User: What is the target, and where is its binding site?

The target sequence: MTDKEIMEYLSSFTPETLLIEKNKGFAIRDIDFELIEELREKKLTDEIIKIILYYVLQRACGLRFDAIRDMAEKCVQRKISTRQEAFYLTVEEDFRWRSKREKVNACRCY

The starting minibinder, 79 residues long: NSNSLQVKSKMEISLEKFKKLAEKKGFIVHVRERKGKEYMFLSREGRAFDVRILDKSGLEFKGDEEAAELILKIAKEAQ

Reply: The target is a DnaD domain protein from Planococcaceae. Its site combines helical residues, including hydrophobic I20 and F33 and acidic E16, E21, D30 and E37, with loop residues T14 and K24 to I28. Every structure here, and every gain, loss or lack of change in binding, is computed rather than measured.

User: What happens if the binder takes R to Y at position 34, F to S at 41 and D to Q at 50?

Reply: Predicted binding is reduced, so the start remains the baseline, the design that new mutations build on. Neither version docks reliably, so contacts cannot explain the loss.

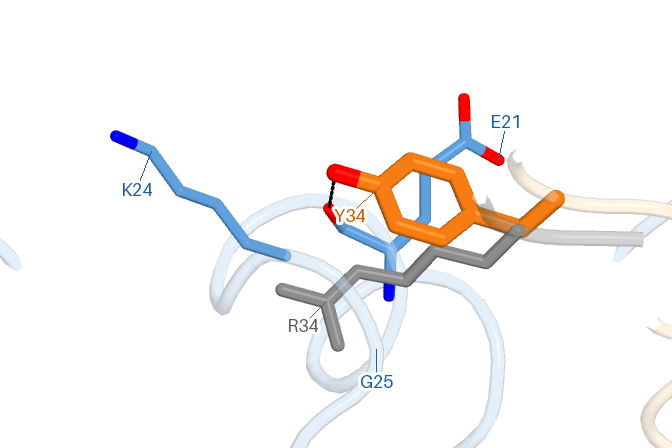
R to Y at 34 near target E21, K24 and G25, with the old binder overlaid on the new pose (old side chain gray, new orange, target blue). Each close-up shows one of several predicted models, with close polar atoms joined by dashes; a bond that most other predictions lack is treated as absent in the text.

User: And R to K at position 34 alone?

Reply: Predicted binding is essentially unchanged, and the baseline stays. Lysine preserves the positive charge, and the binder's placement remains uncertain.

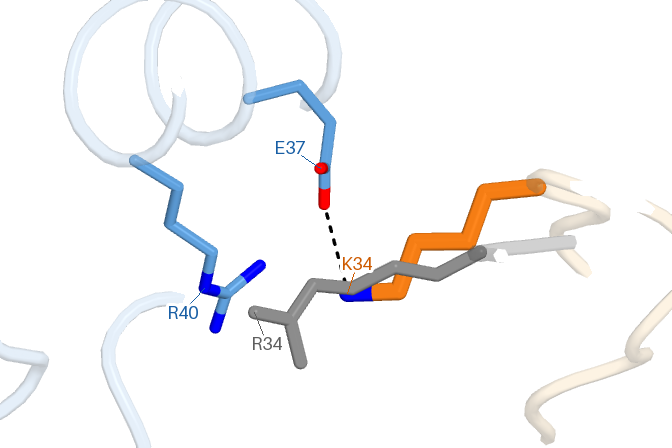
R to K at 34, beside target E37 and R40.

User: What about N to S at position 3 with S to R at 43?

Reply: The pair is predicted to weaken binding and is dropped. Arginine adds bulk and charge to strand 3, but there are no trustworthy contacts to interpret.

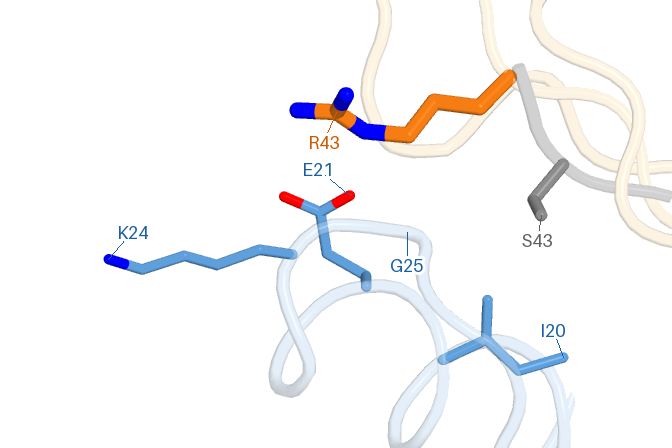
S to R at 43, with target I20, E21, K24 and G25.

User: How does H to Q at position 30 fare?

Reply: Predicted binding is greatly improved, making this mutant the baseline. The binder now has a well-defined placement, with Q30, on strand 2, resting against target A27 and F33 and hydrogen bonding to the backbone of target I28. Glutamine's flexible amide may reach that backbone more easily than histidine's ring.

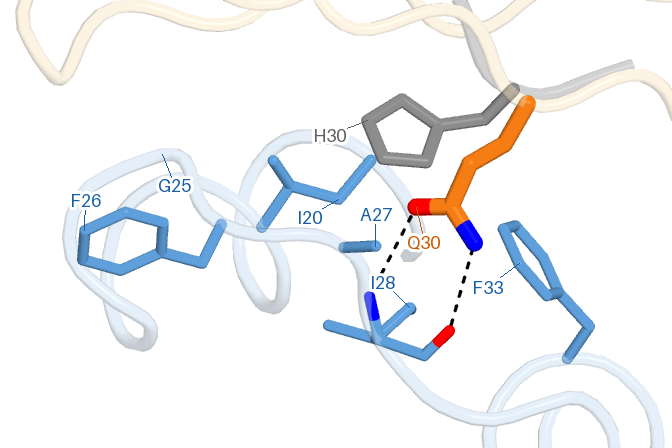
H to Q at 30, facing target A27, I28 and F33.

User: Suppose we make F to Y at position 41 and A to M at 48?

Reply: By the model, this mutant is far less likely to bind, and it is discarded. In the baseline, binder F41 lies against target E16, I20 and F33, while binder A48 meets target T17, I20 and E21, its backbone hydrogen bonding to E21. The mutant has no dependable placement, perhaps because larger side chains crowd this patch.

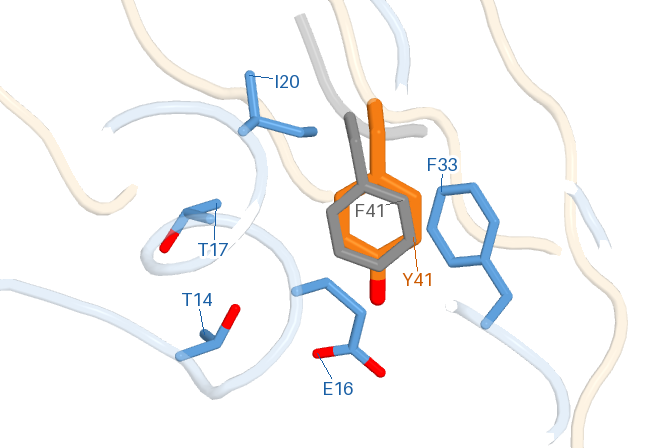
F to Y at 41, among target E16, I20 and F33.

User: And F to I at position 41 with S to M at 43?

Reply: Predicted binding falls sharply, so the baseline holds. Docking becomes uncertain. The binder gives up both the aromatic ring beside target F33 and the serine that hydrogen bonds to the backbone of target G25; either loss could matter.

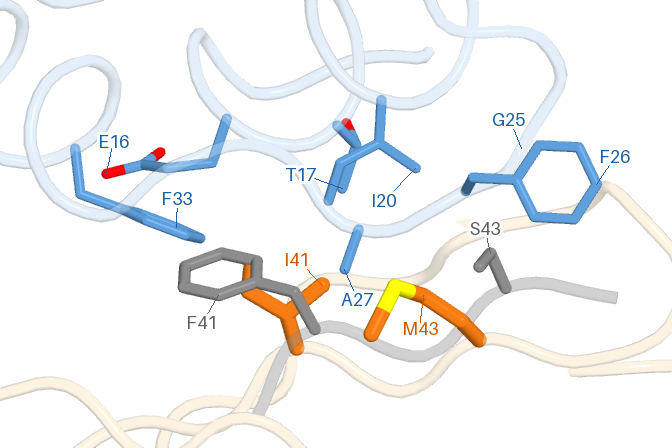
F to I at 41 and S to M at 43, near target I20, G25 and F33.

User: What do R to K at position 47 and D to S at 50 do?

Reply: They are predicted to strengthen binding, and both join the baseline. On strand 4, either residue at 47 only grazes target E21. Binder D50 sits against target T14, near the like-charged E16, whereas serine just brushes target T14 and T17. Neither mutation can be credited separately.

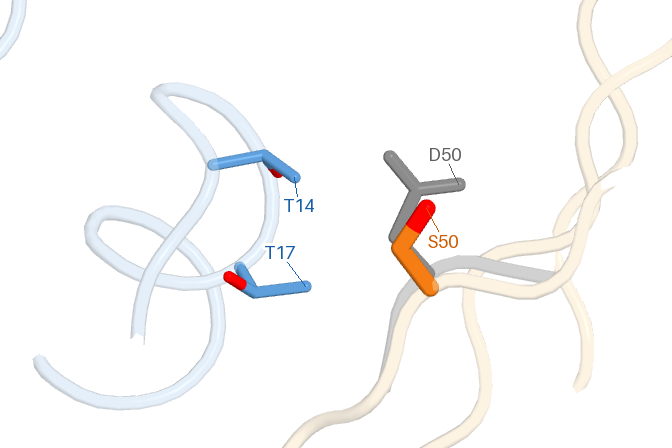
D to S at 50, beside target T14 and T17.

User: What about I to L at position 28, R to K at 32 and K to Q at 62?

Reply: Predicted binding is greatly reduced, and none is kept. In the baseline, binder I28 contacts target F26, binder R32 forms a salt bridge with target D30, and binder K62 lies along target S11 to T14. The mutations look mild, but together they leave the placement unresolved.

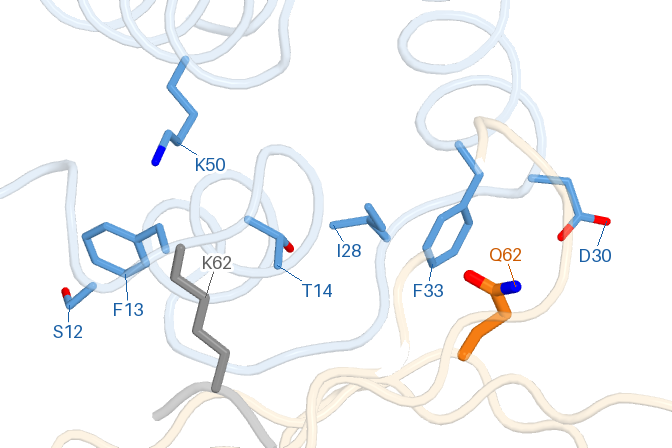
K to Q at 62, overlaid on the earlier pose, near target S12, F13 and T14.

User: Does K to E at position 73 matter?

Reply: Predicted binding stays about level, and K73 remains. This helix 2 position makes no lasting target contact with either charge, which probably explains the tolerance.

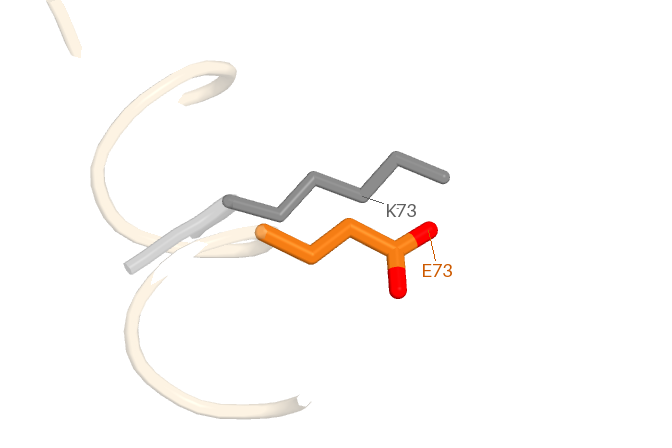
K to E at 73, with no target residue close enough to draw.

User: How about R to Y at position 34, F to L at 41 and A to G at 48?

Reply: The model makes binding much less likely, so the baseline stands. Tyrosine cannot reproduce binder R34's salt bridge to target E37, and the other mutations trim side chains that meet target I20. With the mutant's placement uncertain, these are only possible causes.

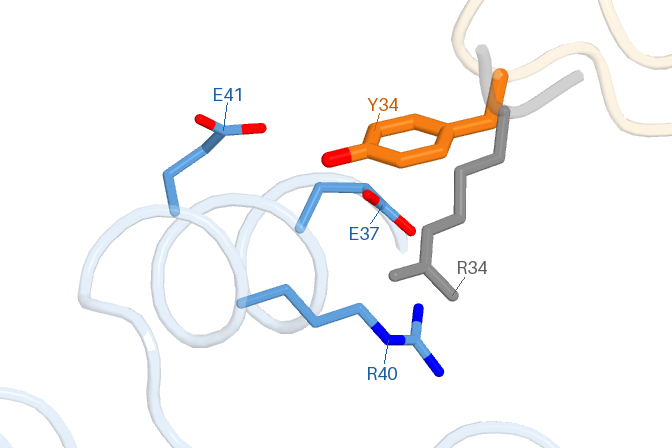
R to Y at 34, overlaid on the earlier pose, near target E37, R40 and E41.

User: And S to N at position 2, G to A at 63 and A to I at 67?

Reply: Predicted binding is improved, and all three carry forward. None of the new residues steadily touches the target, though the old G63 skims target S12. Elsewhere, binder I28 gains contact with target A27, while binder K62 loses its hold on target S11 to F13. The contacts offer no clear explanation.

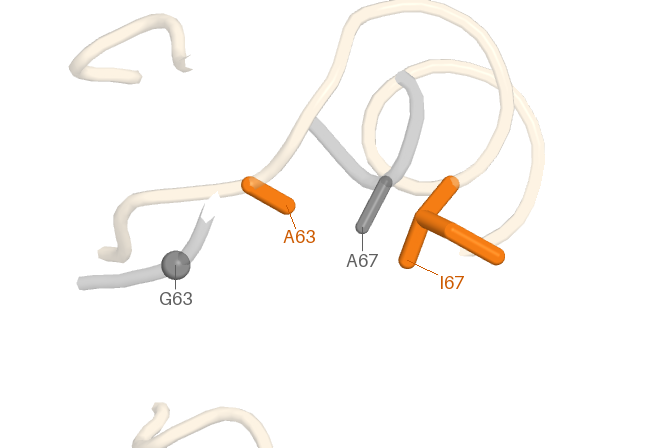
G to A at 63 and A to I at 67, with no target residue nearby.

User: What does S to Q at position 43 do?

Reply: It is predicted to weaken binding greatly, so serine stays. Glutamine hydrogen bonds to the target backbone at F26 instead of G25 and reaches target I20, while binder I28 loses contact with target F26 and A27. A longer side chain seems to disturb the fit along this loop.

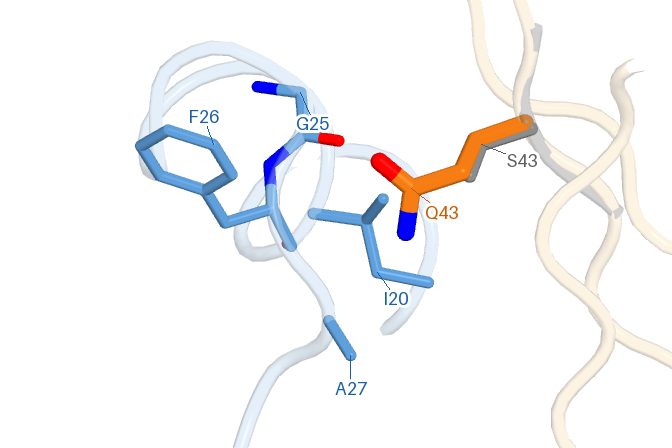
S to Q at 43, with target I20, G25, F26 and A27.

User: What about N to L at position 1 with A to V at 48?

Reply: Predicted binding drops steeply, and the mutant is set aside. Position 1 has no stable target contact either way. Valine still meets target T17, I20 and E21, but the backbone hydrogen bond to E21 disappears, possibly because branching holds the strand away.

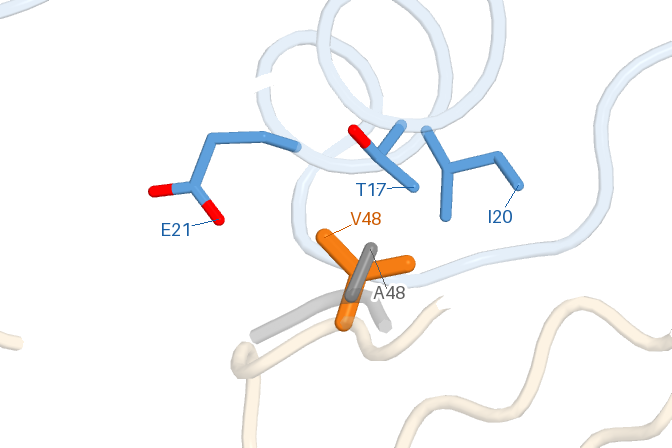
A to V at 48, facing target T17, I20 and E21.

User: And Y to R at position 39?

Reply: There is little change in predicted binding, and the baseline keeps Y39. Tyrosine makes no persistent target contact from strand 3; arginine approaches the like-charged target R40, apparently at little cost.

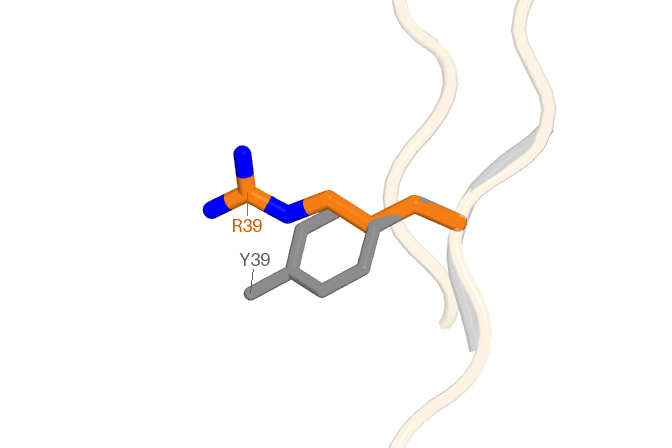
Y to R at 39, with no target residue drawn.

User: How do F to Y at position 49 and S to E at 50 fare?

Reply: This mutant is more likely to bind, by the model, and becomes the baseline. Either ring at 49 only brushes target T17. Binder E50 settles against target T14, and binder F41 gains contact with target T17. Closer packing may outweigh repulsion from target E16, though the mutations' effects cannot be separated.

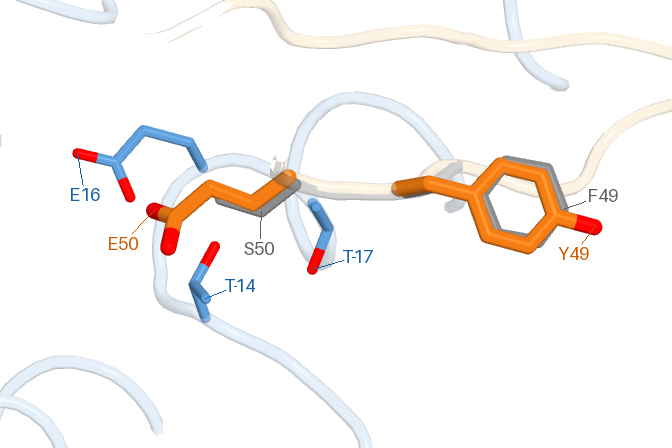
F to Y at 49 and S to E at 50, near target T14, E16 and T17.

User: What about K to T at position 47?

Reply: Predicted binding is about the same, so K47 stays. Both residues make only glancing contact with target E21, suggesting that this side chain contributes little.

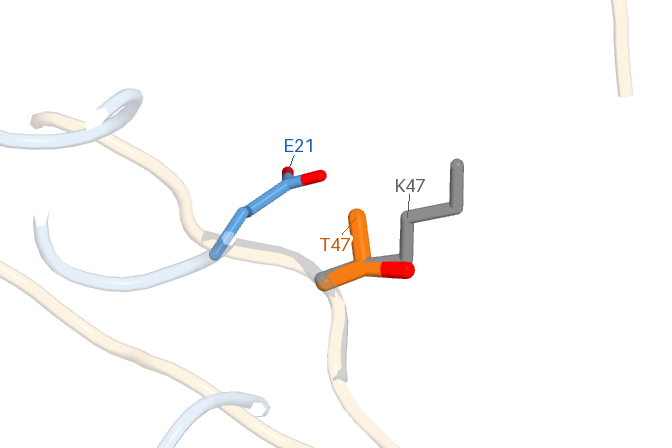
K to T at 47, beside target E21.

User: And S to M at position 43 with G to N at 46?

Reply: Predicted binding is much reduced, and neither is adopted. Methionine touches target I20, G25 and A27 but lacks serine's hydrogen bond. In the binder's loop, N46 leans on target K24, which glycine only skims. Binder I28 also loses target F26, and binder A48 its packing against target E21, again suggesting crowding.

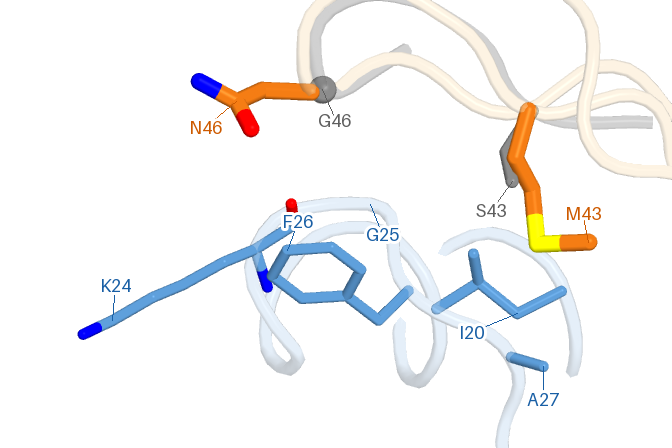
S to M at 43 and G to N at 46, near target I20, K24 and G25.

User: What follows from I to T at position 28, R to S at 32 and E to D at 50?

Reply: They are predicted to weaken binding severely and are not kept. Binder T28 loses contact with target F26 and A27, and binder S32 still touches target F33 but loses the salt bridge to D30. Binder D50 keeps the same neighbors as E50. A new salt bridge from binder K35 to target E41 apparently cannot compensate.

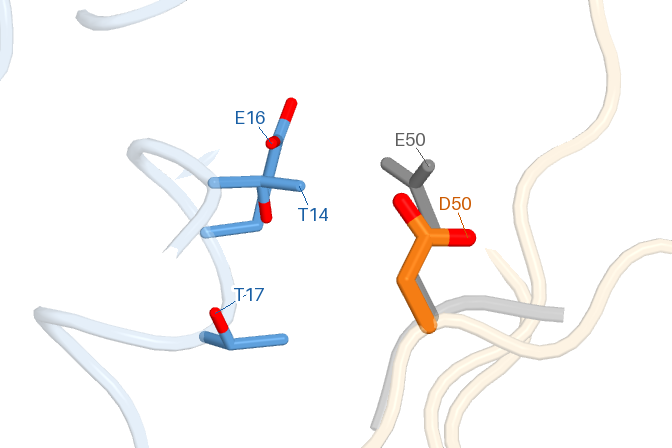
E to D at 50, with target T14, E16 and T17.

User: Which design comes out best?

Reply: The baseline carrying N2, Q30, K47, Y49, E50, A63 and I67, whose predicted binding is greatly improved over the start.

Its sequence: NNNSLQVKSKMEISLEKFKKLAEKKGFIVQVRERKGKEYMFLSREGKAYEVRILDKSGLEFKADEEIAELILKIAKEAQ

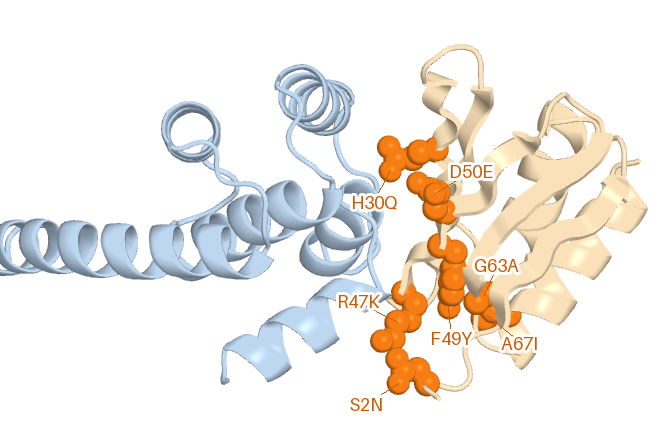
The whole final complex, with the target pale blue, the binder pale orange and side chains that differ from the start as orange spheres.

User: So what does this target want from a binder?

Reply: The predictions favor a sheet fitted closely against its helices and loop. The clearest evidence is for glutamine at binder position 30 and a small serine at 43, both hydrogen bonding to the target's loop backbone.

Contacts and combined mutations also support hydrophobic I28 against target F26 and A27, aromatic F41 against target I20 and F33, and compact A48 with its backbone bonded to target E21. Binder R32 pairs with target D30, and binder R34 with target E16 and E37, while binder E50 fits against target T14 despite the nearby negative charge.

The predictions argue against long side chains at 43, added bulk at 48, replacing the phenylalanine at 41, and putting short polar residues at 28 and 32.